Biochemist: The target is a FadR family transcriptional regulator from Nordella sp. HKS 07, possibly just one domain of it, and the binder is an antibody Fv.

Target sequence: MRQVSERTARKSKVKLQAIAGALQPVNAGVAQSVVEQILDLVRTGMLRSGDRLPSERELIEILNISRPSLREAIRALSTLGVVETHHGGGGLCHRP

Starting heavy and light chains: VH: QVQLVQSGAEVKKPGASVKVSCKASGYTSPYYSIHWVRQAPGQGLEWIGKIRPGDGETHFNQKFEDRATLTVDRSTSTVYMELSSLRSEDTAVYYCAKPESIGSAYWGQGTTVTVSS VL: DIQMTQSPSSLSASVGDRVTITCRTSGNILGLLAWYQQKPGKAPKLLIYNAKRLQDAVPSRFSGSGSGTDYTLTISSLQPEDFATYYCQHHFDPPDTFGGGTKVEIK

This is the structural model for those sequences.
């Protein structure tokens, strides 16, 4: 039981790290660049249905952006149906 | 490959309703909605609304919200657009369209609806 | 609602000309914009998605650019088959409105 749970958690962490590694810092057009990068991950298959994105705090750090800019981008992606808040509002994932 | 096939042309009198079907074949992404767009003779493209096939969520142009209904039959991969209280100004070609990302990559062939007395 | 102002409404050009069409939006749409070509009696054809991505099988003479509220479709060297009407559309927030169109005619 415990070993199976740890193996599943490790797989999820590896996938999350791969997704995080594919994101790049932004310089201008901050929210638009975030939207563009997430849509590119979906189009290339790096981000698949049910996959988790890094947390807001992690995305701010990875992308080097403000929280308001990130929230603007996430709102647009949610309206498109590309992402949704995962259980309890703590995380984001690509919509199944 | 994705195809959208629409029902045939319709001739209606003012005050009537019309229901246009759009059947999707081939693999389609469940994330993106089916859009309905119309074009009156000699005019530009006008967005009517959209429906997401997976959960039936709809959004409408306010101009049509009182008269337009969008539904989906998931068992046949068919979406329907119904427009009620028809007027002569509703004479147009009606299209269904589906995005793969931002922008509609797939379009139905169009359904001509003529409203006349 | 986001309003889409497309300009010019029409233009005349010769084969080989560089053609530029603009779409200005009433609010920031974060690049959630597409460009279409339409010929008489036919459904629109997607040219550009995500503001700047070329749709499959579309010739490379077509390109899109822009951010925020200002977007541009460019045809680098106009060909005879490019005489058509062009539309922009956003997918930022419903209603997903179209621009008014730009008719490109032979000079």
């Amino acid at each position: 039981m415990r070993q199976v749970s740890e193996r599943t958690a490790r797989k999820s962490k590896v996938k999350l790290q791969a997704i995080a590694g594919a994101l790049q810092p932004v310089n201008a057009g901050v929210a638009q660049s975030v939207v563009e990068q997430i849509l590119d991950l979906v189009r290339t298959g790096m981000l698949r249905s049910g996959d988790r994105l890094p947390s807001e705090r992690e995305l701010i750090e990875i992308l080097n952006i403000s929280r308001p800019s990130l929230r603007e981008a996430i709102r647009a992606l949610s309206t498109l149906g590309v992402v949704e808040t995962h259980h309890g509002g703590g995380g984001l994932c690509h919509r199944p | 490959q994705v195809q959208l096939v629409q029902s045939g042309a319709e001739v209606k009198k003012p005050g009537a309703s019309v229901k246009v079907s759009c059947k999707a074949s081939g693999y389609t992404s469940p994330y993106y909605s089916i859009h309905w767009v119309r074009q009156a003779p000699g005019q530009g493209l006008e967005w009517i609304g959209k429906i997401r096939p997976g959960d039936g969520e709809t959004h409408f142009n306010q101009k049509f919200e009182d008269r337009a209904t969008l539904t989906v039959d998931r068992s046949t991969s068919t979406v329907y657009m119904e427009l009620s209280s028809l007027r002569s100004e509703d004479t147009a070609v009606y299209y269904c369209a589906k995005p793969e990302s931002i922008g509609s990559a797939y379009w139905g062939q169009g359904t001509t609806v003529t409203v006349s007395s | 609602d986001i309003q889409m102002t497309q300009s010019p409404s029409s233009l005349s050009a010769s084969v080989g000309d560089r053609v530029t069409i603009t779409c200005r939006t009433s609010g920031n749409i974060l690049g959630l914009l597409a460009w279409y070509q339409q010929k008489p009696g036919k459904a629109p054809k997607l040219l550009i998605y995500n503001a700047k991505r070329l749709q499959d099988a579309v010739p490379s003479r077509f390109s899109g650019s822009g951010s925020g509220t200002d977007y541009t479709l460019t045809i680098s060297s106009l060909q005879p088959e490019d005489f058509a009407t062009y539309y922009c559309q956003h997918h930022f927030d419903p209603p997903d409105t179209f621009g008014g169109g730009t008719k490109v005619e032979i000079k």

With each chain numbered sequentially, where is the site?

Structural biologist: It is mostly helical, running from target Ala31 to Arg43 and from Glu72 to Leu80, with a loop around Arg95 alongside. The structures and outcomes here are computational predictions, not measurements, and only experiments could confirm them. Each step is compared with the parent, the best design so far.

Biochemist: What happens with heavy Tyr31 to Ile, heavy Asp55 to Ala, light Gly31 to Thr and light Leu32 to Asp?

Structural biologist: They are expected to reduce affinity sharply, and the antibody cannot be placed reliably. In the parent, heavy Tyr31 hydrogen-bonds to target His94, heavy Asp55 pairs with target Arg95, and the light Gly31 backbone bonds to target Gln32. Light Leu32 covers target Val35 and Leu80, where burying a charge is probably costly, but any of these changes could contribute.

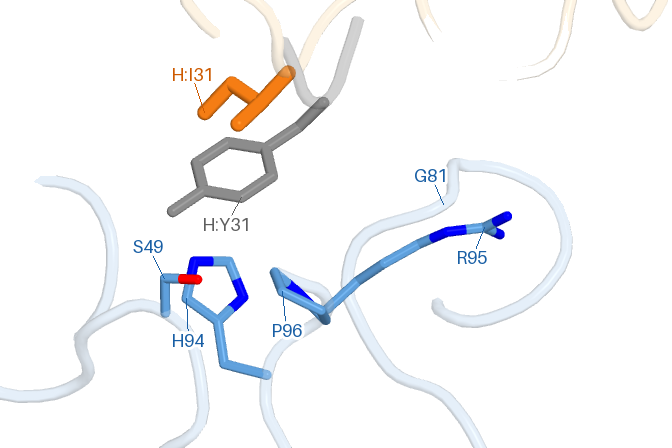
Heavy Tyr31 to Ile, overlaid on the parent's pose near target Ser49 and His94, with the old side chain gray, the new one orange and target residues blue. Here and below, any dashes link polar atoms that lie close in one sampled model; a bond that most other predictions lack is treated as absent in the text.

Biochemist: And heavy Tyr31 to Met with heavy Ile102 to Val?

Structural biologist: This pair is expected to enhance affinity and becomes the parent. Heavy Met31 gives up target Ser49 and the His94 hydrogen bond, instead lying against Gly81, Val82 and His94. In CDR-H3, Val102 keeps target Leu80 but lets go of Leu39. Flexible methionine may fit better, though neither change is tested alone.

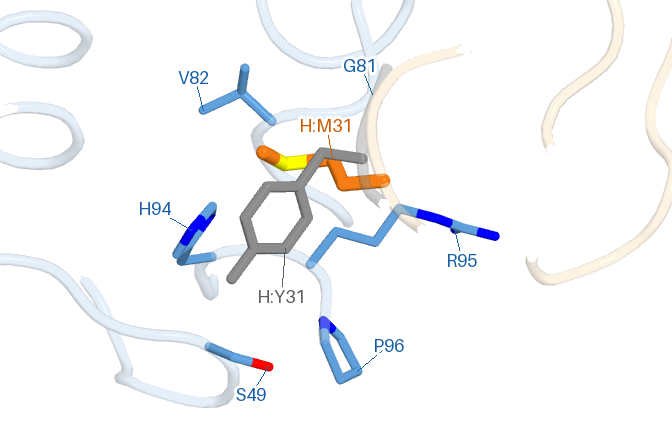
Heavy Tyr31 to Met beside target Gly81, Val82 and His94.

Biochemist: How about heavy Pro53 to Val and light His91 to Ile?

Structural biologist: Here the changes are expected to reduce affinity. Light Ile91 meets target Leu80 more fully than histidine does, but heavy Met31 loses its contacts. Heavy position 53 stays off the target either way, so the proline may matter for the shape of CDR-H2.

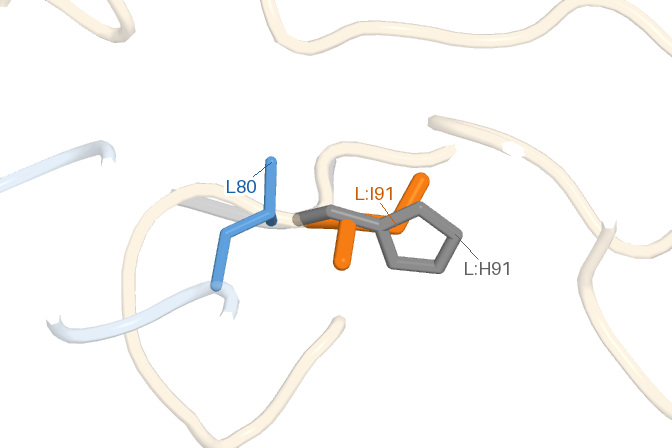
Light His91 to Ile beside target Leu80.

Biochemist: Take heavy Arg52 to Ser, with light Asn50 to Thr, Phe92 to His and Pro94 to Leu.

Structural biologist: That step is expected to reduce affinity. Heavy Ser52 removes a positive charge near target Arg95, and light Thr50 only skims the surface. Light His92, however, merely brushes target Ala76, which phenylalanine covers, and heavy Met31 and Tyr32 lose target Val82. Lost nonpolar contact may outweigh the relief from repulsion.

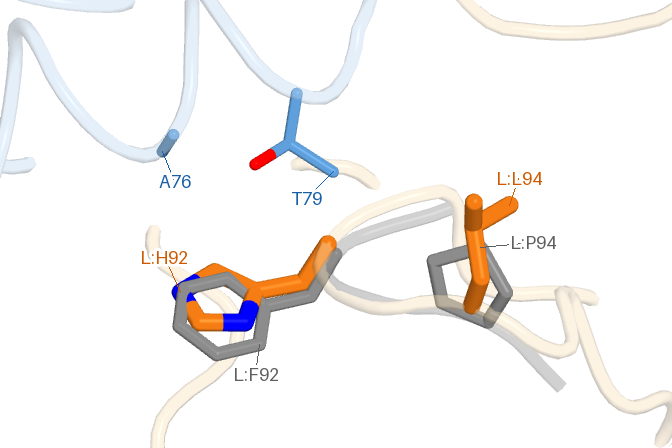
Light Phe92 to His and Pro94 to Leu near target Ala76 and Thr79.

Biochemist: What of heavy Ser101 to Ile and light Leu32 to Ile?

Structural biologist: Together they are expected to enhance affinity, and both carry forward. Heavy Ser101 only grazes target Leu39, whereas isoleucine nestles among Leu39, Val42, Leu80 and Val82. Light Ile32 holds target Val35 and reaches Leu80, and light Arg53 gains a salt bridge to target Glu36. Filling this hydrophobic patch plausibly outweighs the contacts that heavy Met31 and Tyr32 lose.

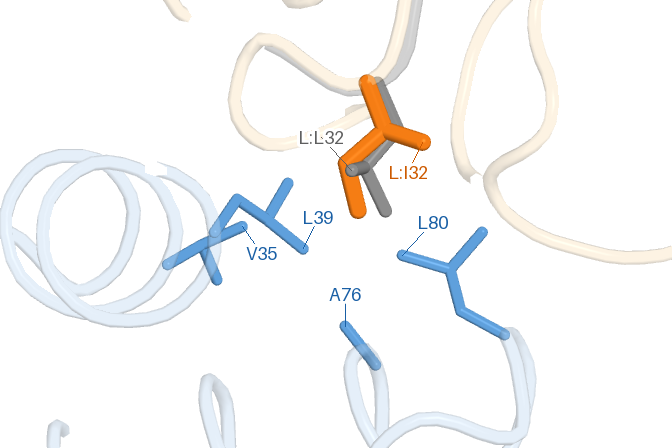
Light Leu32 to Ile among target Val35, Leu39, Ala76 and Leu80.

Biochemist: Then heavy Met31 to Ile and light Leu30 to Lys?

Structural biologist: They are expected to reduce affinity greatly, leaving no dependable binding geometry. Heavy Met31 has no stable contact in this parent, while light Leu30 in CDR-L1 sits against target Ala31, Gln32, Val35 and Glu72. I suspect lysine suits that partly nonpolar spot poorly, despite the nearby glutamate.

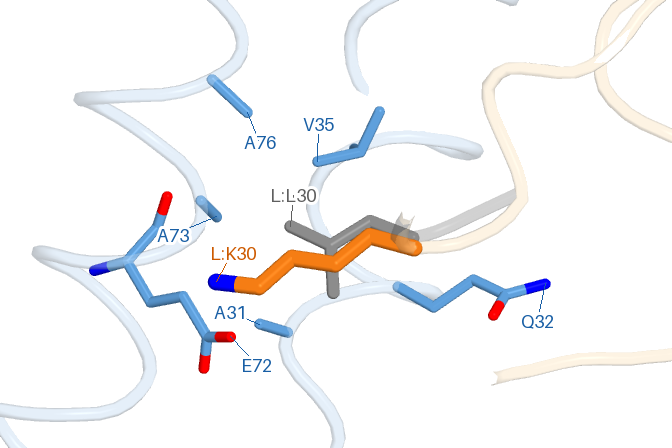
Light Leu30 to Lys, overlaid on the parent's pose near target Ala31, Gln32, Val35 and Glu72.

Biochemist: Suppose heavy Met31 and Ile101 both go to Asn, and light Gln55 and Phe92 both go to Leu.

Structural biologist: The combination is expected to reduce affinity by a wide margin. Polar heavy Asn101 abandons the hydrophobic patch, apart from a faint touch on target Val42, which seems the likeliest cause. Light Leu92 still covers target Ala76, but light Arg53 loses target Glu36 and lies near the similarly charged Arg43.

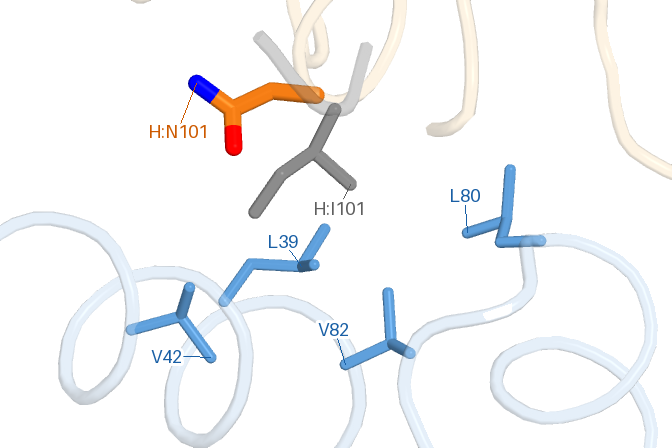
Heavy Ile101 to Asn near target Leu39, Val42, Leu80 and Val82.

Biochemist: What about heavy Ile101 to Leu, with light Ile32 to Val, Tyr49 to Ser and Pro94 to Gly?

Structural biologist: These too are expected to reduce affinity. Heavy Leu101 trades target Leu80 and Val82 for Arg43, and the shorter light Val32 misses target Val35. Light Ser49 hydrogen-bonds to target Arg43 but has no ring to lay against it, and light Arg53 again loses target Glu36. The fit looks looser overall.

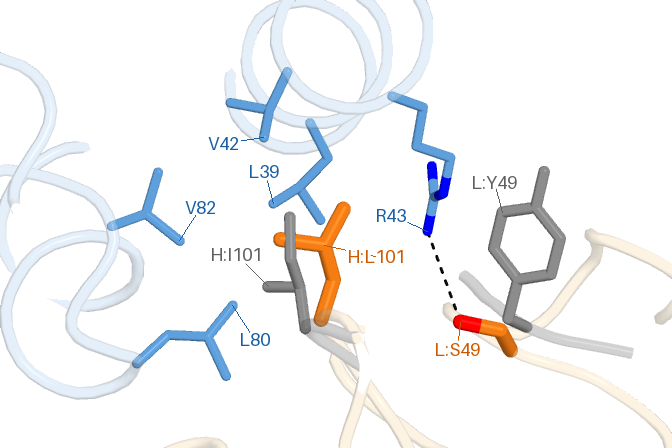
Heavy Ile101 to Leu and light Tyr49 to Ser around target Leu39, Val42 and Arg43.

Biochemist: And heavy Ile101 to Val with heavy Val102 to Gln?

Structural biologist: That pairing is expected to reduce affinity markedly. Heavy Val101 reaches only target Val42 and Arg43, and heavy Gln102 leaves target Leu80. With one residue shortened and its neighbor made polar, CDR-H3 probably buries too little hydrophobic surface.

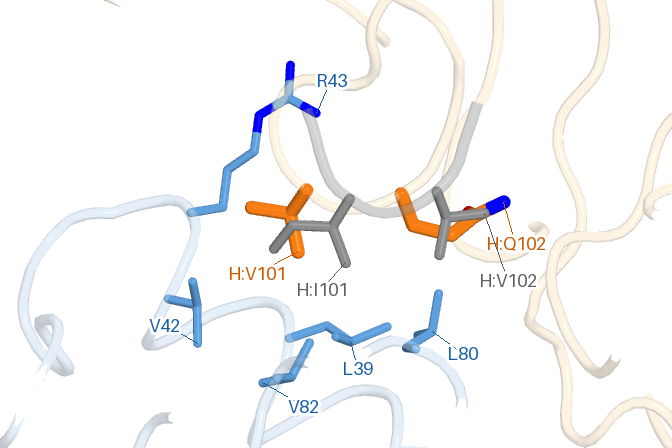
Heavy Ile101 to Val and Val102 to Gln near target Leu39, Val42, Arg43 and Leu80.

Biochemist: How do heavy Glu100 to Tyr and light Leu30 to Ile fare?

Structural biologist: They are expected to reduce affinity substantially, and the contacts don't explain why. Light Ile30 touches the same target residues as leucine, while heavy Tyr100 loses only a marginal contact with target Arg43. The missing negative charge or altered branching might matter.

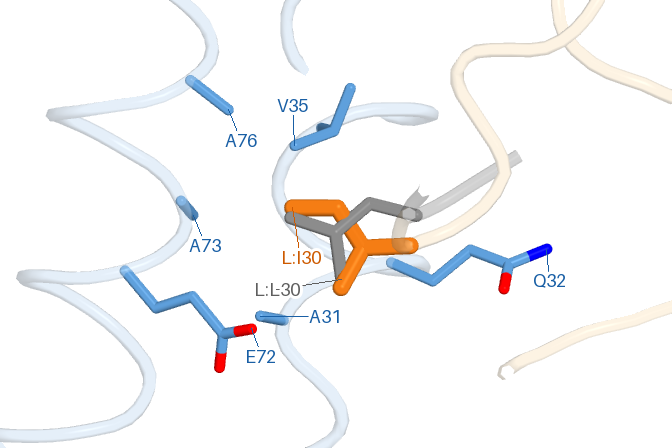
Light Leu30 to Ile against target Ala31, Gln32, Val35 and Glu72.

Biochemist: Consider light Leu30 to Arg and light Arg53 to Lys.

Structural biologist: This step is expected to reduce affinity severely, and the complex becomes uncertain. It puts a long, charged side chain into leucine's niche and alters the arginine that bridges target Glu36 and Asp40. Either could be responsible.

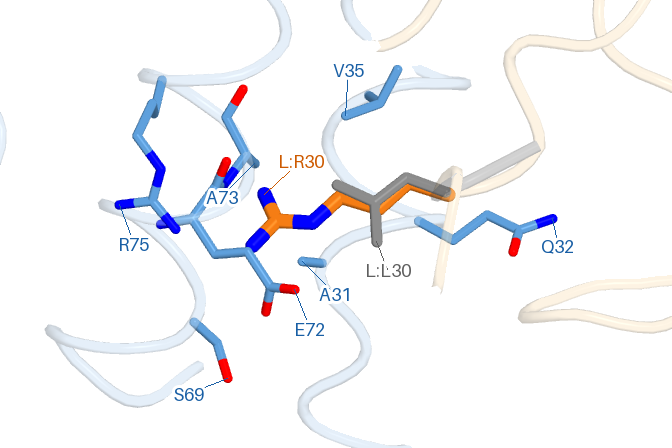
Light Leu30 to Arg, overlaid on the parent's pose near target Gln32, Val35, Glu72 and Arg75.

Biochemist: What about light Lys52 to Arg and light His91 to Trp?

Structural biologist: Predicted affinity is essentially unchanged, so the parent stays. Light Arg52 keeps lysine's salt bridge to target Glu36, suggesting that either positive residue serves. Light Trp91 makes fuller contact with target Leu80, without an evident net benefit.

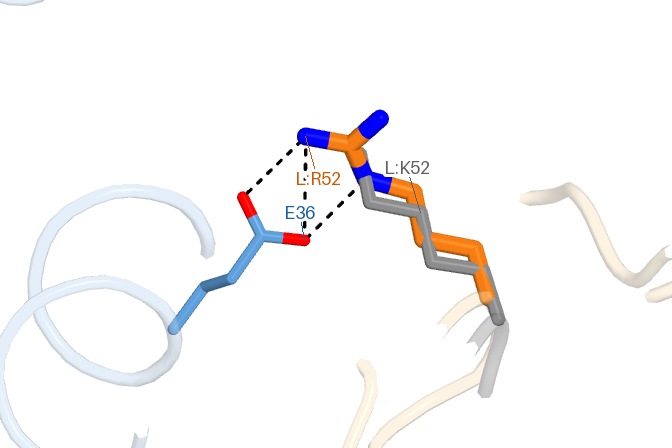
Light Lys52 to Arg beside target Glu36.

Biochemist: And light Ile32 to Ser with light His91 to Phe?

Structural biologist: Those are expected to reduce affinity steeply, with no trustworthy placement of the antibody. Small, polar serine would leave target Val35 and Leu80 less covered. Since the bulkier tryptophan appears tolerated at light position 91, I suspect the serine more.

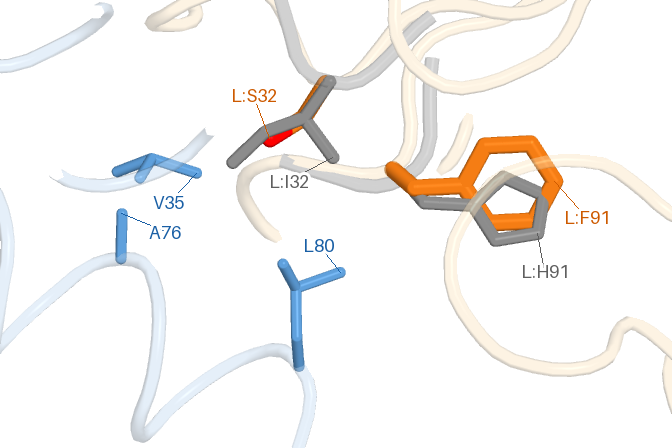
Light Ile32 to Ser and His91 to Phe near target Val35, Ala76 and Leu80.

Biochemist: What comes of heavy Gly54 to Glu and Glu57 to Lys, with light Tyr49 to Trp and Asp93 to Glu?

Structural biologist: The set is expected to enhance affinity and becomes the parent. Light Trp49, in the framework, loses tyrosine's hydrogen bond but lies against target Arg43, which heavy Ile101 now also touches. A broad aromatic ring suits arginine, though the credit cannot be assigned. Neither heavy change contacts the target steadily, light Glu93 just brushes target Thr79 as aspartate does, and light Arg53 gives up target Glu36.

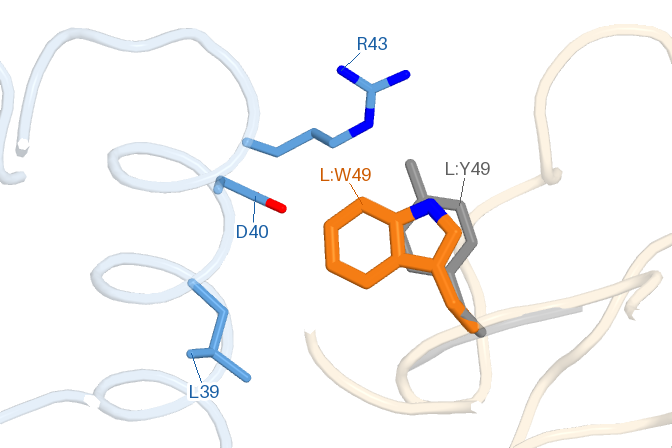
Light Tyr49 to Trp near target Leu39, Asp40 and Arg43.

Biochemist: How about heavy Lys98 to Leu and light Leu30 to Asn?

Structural biologist: They are expected to reduce affinity considerably. Light Asn30 hydrogen-bonds to target Glu72 but loses Ala31 and Val35. Heavy position 98 stays off the target, while heavy Glu100 gains a salt bridge to target Arg43. The new polar bonds apparently fail to make up for what is lost.

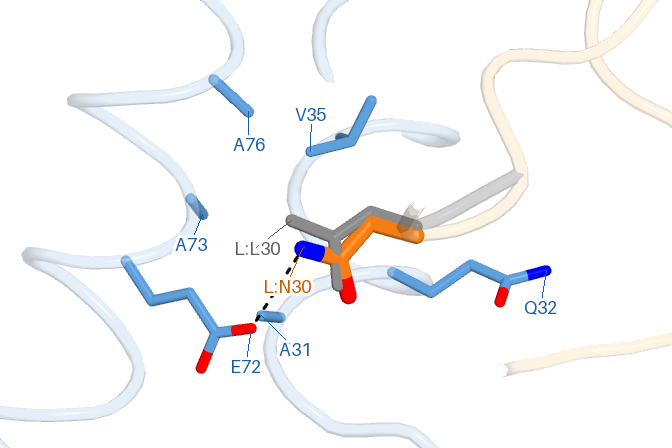
Light Leu30 to Asn near target Ala31, Gln32, Val35 and Glu72.

Biochemist: And light Ile32 to Phe with light Arg53 to Lys?

Structural biologist: This is expected to reduce affinity strongly, for reasons the contacts don't reveal. Light Phe32 adds target Ala76 and Leu77 to Val35 and Leu80, and light Lys53 still pairs with target Asp40. The ring may crowd the site, or lysine may substitute poorly for arginine.

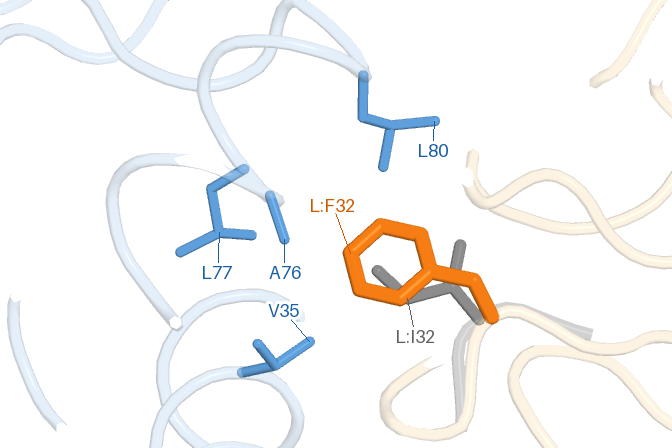
Light Ile32 to Phe among target Val35, Ala76, Leu77 and Leu80.

Biochemist: Which design comes out best?

Structural biologist: The one with heavy Met31, Glu54, Lys57, Ile101 and Val102, and light Ile32, Trp49 and Glu93. Its interface is modelled confidently, and its predicted affinity is far above the starting design's.

Final sequences: VH: QVQLVQSGAEVKKPGASVKVSCKASGYTSPMYSIHWVRQAPGQGLEWIGKIRPEDGKTHFNQKFEDRATLTVDRSTSTVYMELSSLRSEDTAVYYCAKPEIVGSAYWGQGTTVTVSS VL: DIQMTQSPSSLSASVGDRVTITCRTSGNILGILAWYQQKPGKAPKLLIWNAKRLQDAVPSRFSGSGSGTDYTLTISSLQPEDFATYYCQHHFEPPDTFGGGTKVEIK

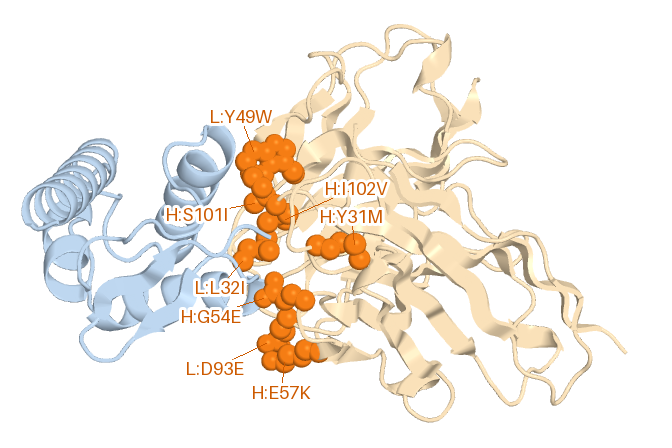
The whole final complex, with the target pale blue, the binder pale orange and side chains that differ from the start as orange spheres.

Biochemist: So what does this target want from a binder?

Structural biologist: The predictions favor medium-sized aliphatic side chains at the center: light Leu30 against target Ala31 and Val35, light Ile32 across Val35 and Leu80, heavy Ile101 on Leu39 and Val42, and heavy Val102 on Leu80. Around them, they favor aromatics, with light Trp49 on target Arg43, light Phe92 on Ala76 and heavy Tyr32 on Pro96.

Complementary charges line the edge, where light Lys52, Arg53 and Asp56 pair with target Glu36, Asp40 and Arg43, respectively. The backbones of light Gly31, Gly66 and Gly68 hydrogen-bond to target Gln32.

The predictions argue against polar or charged residues at the center, and against lysine at light position 53. Even hydrophobic substitutes for light Leu30, light Ile32 or heavy Ile101 appear only in poorer designs. Because changes always come in groups, these preferences are inferences, but they suggest that shape matters more than simply adding contacts.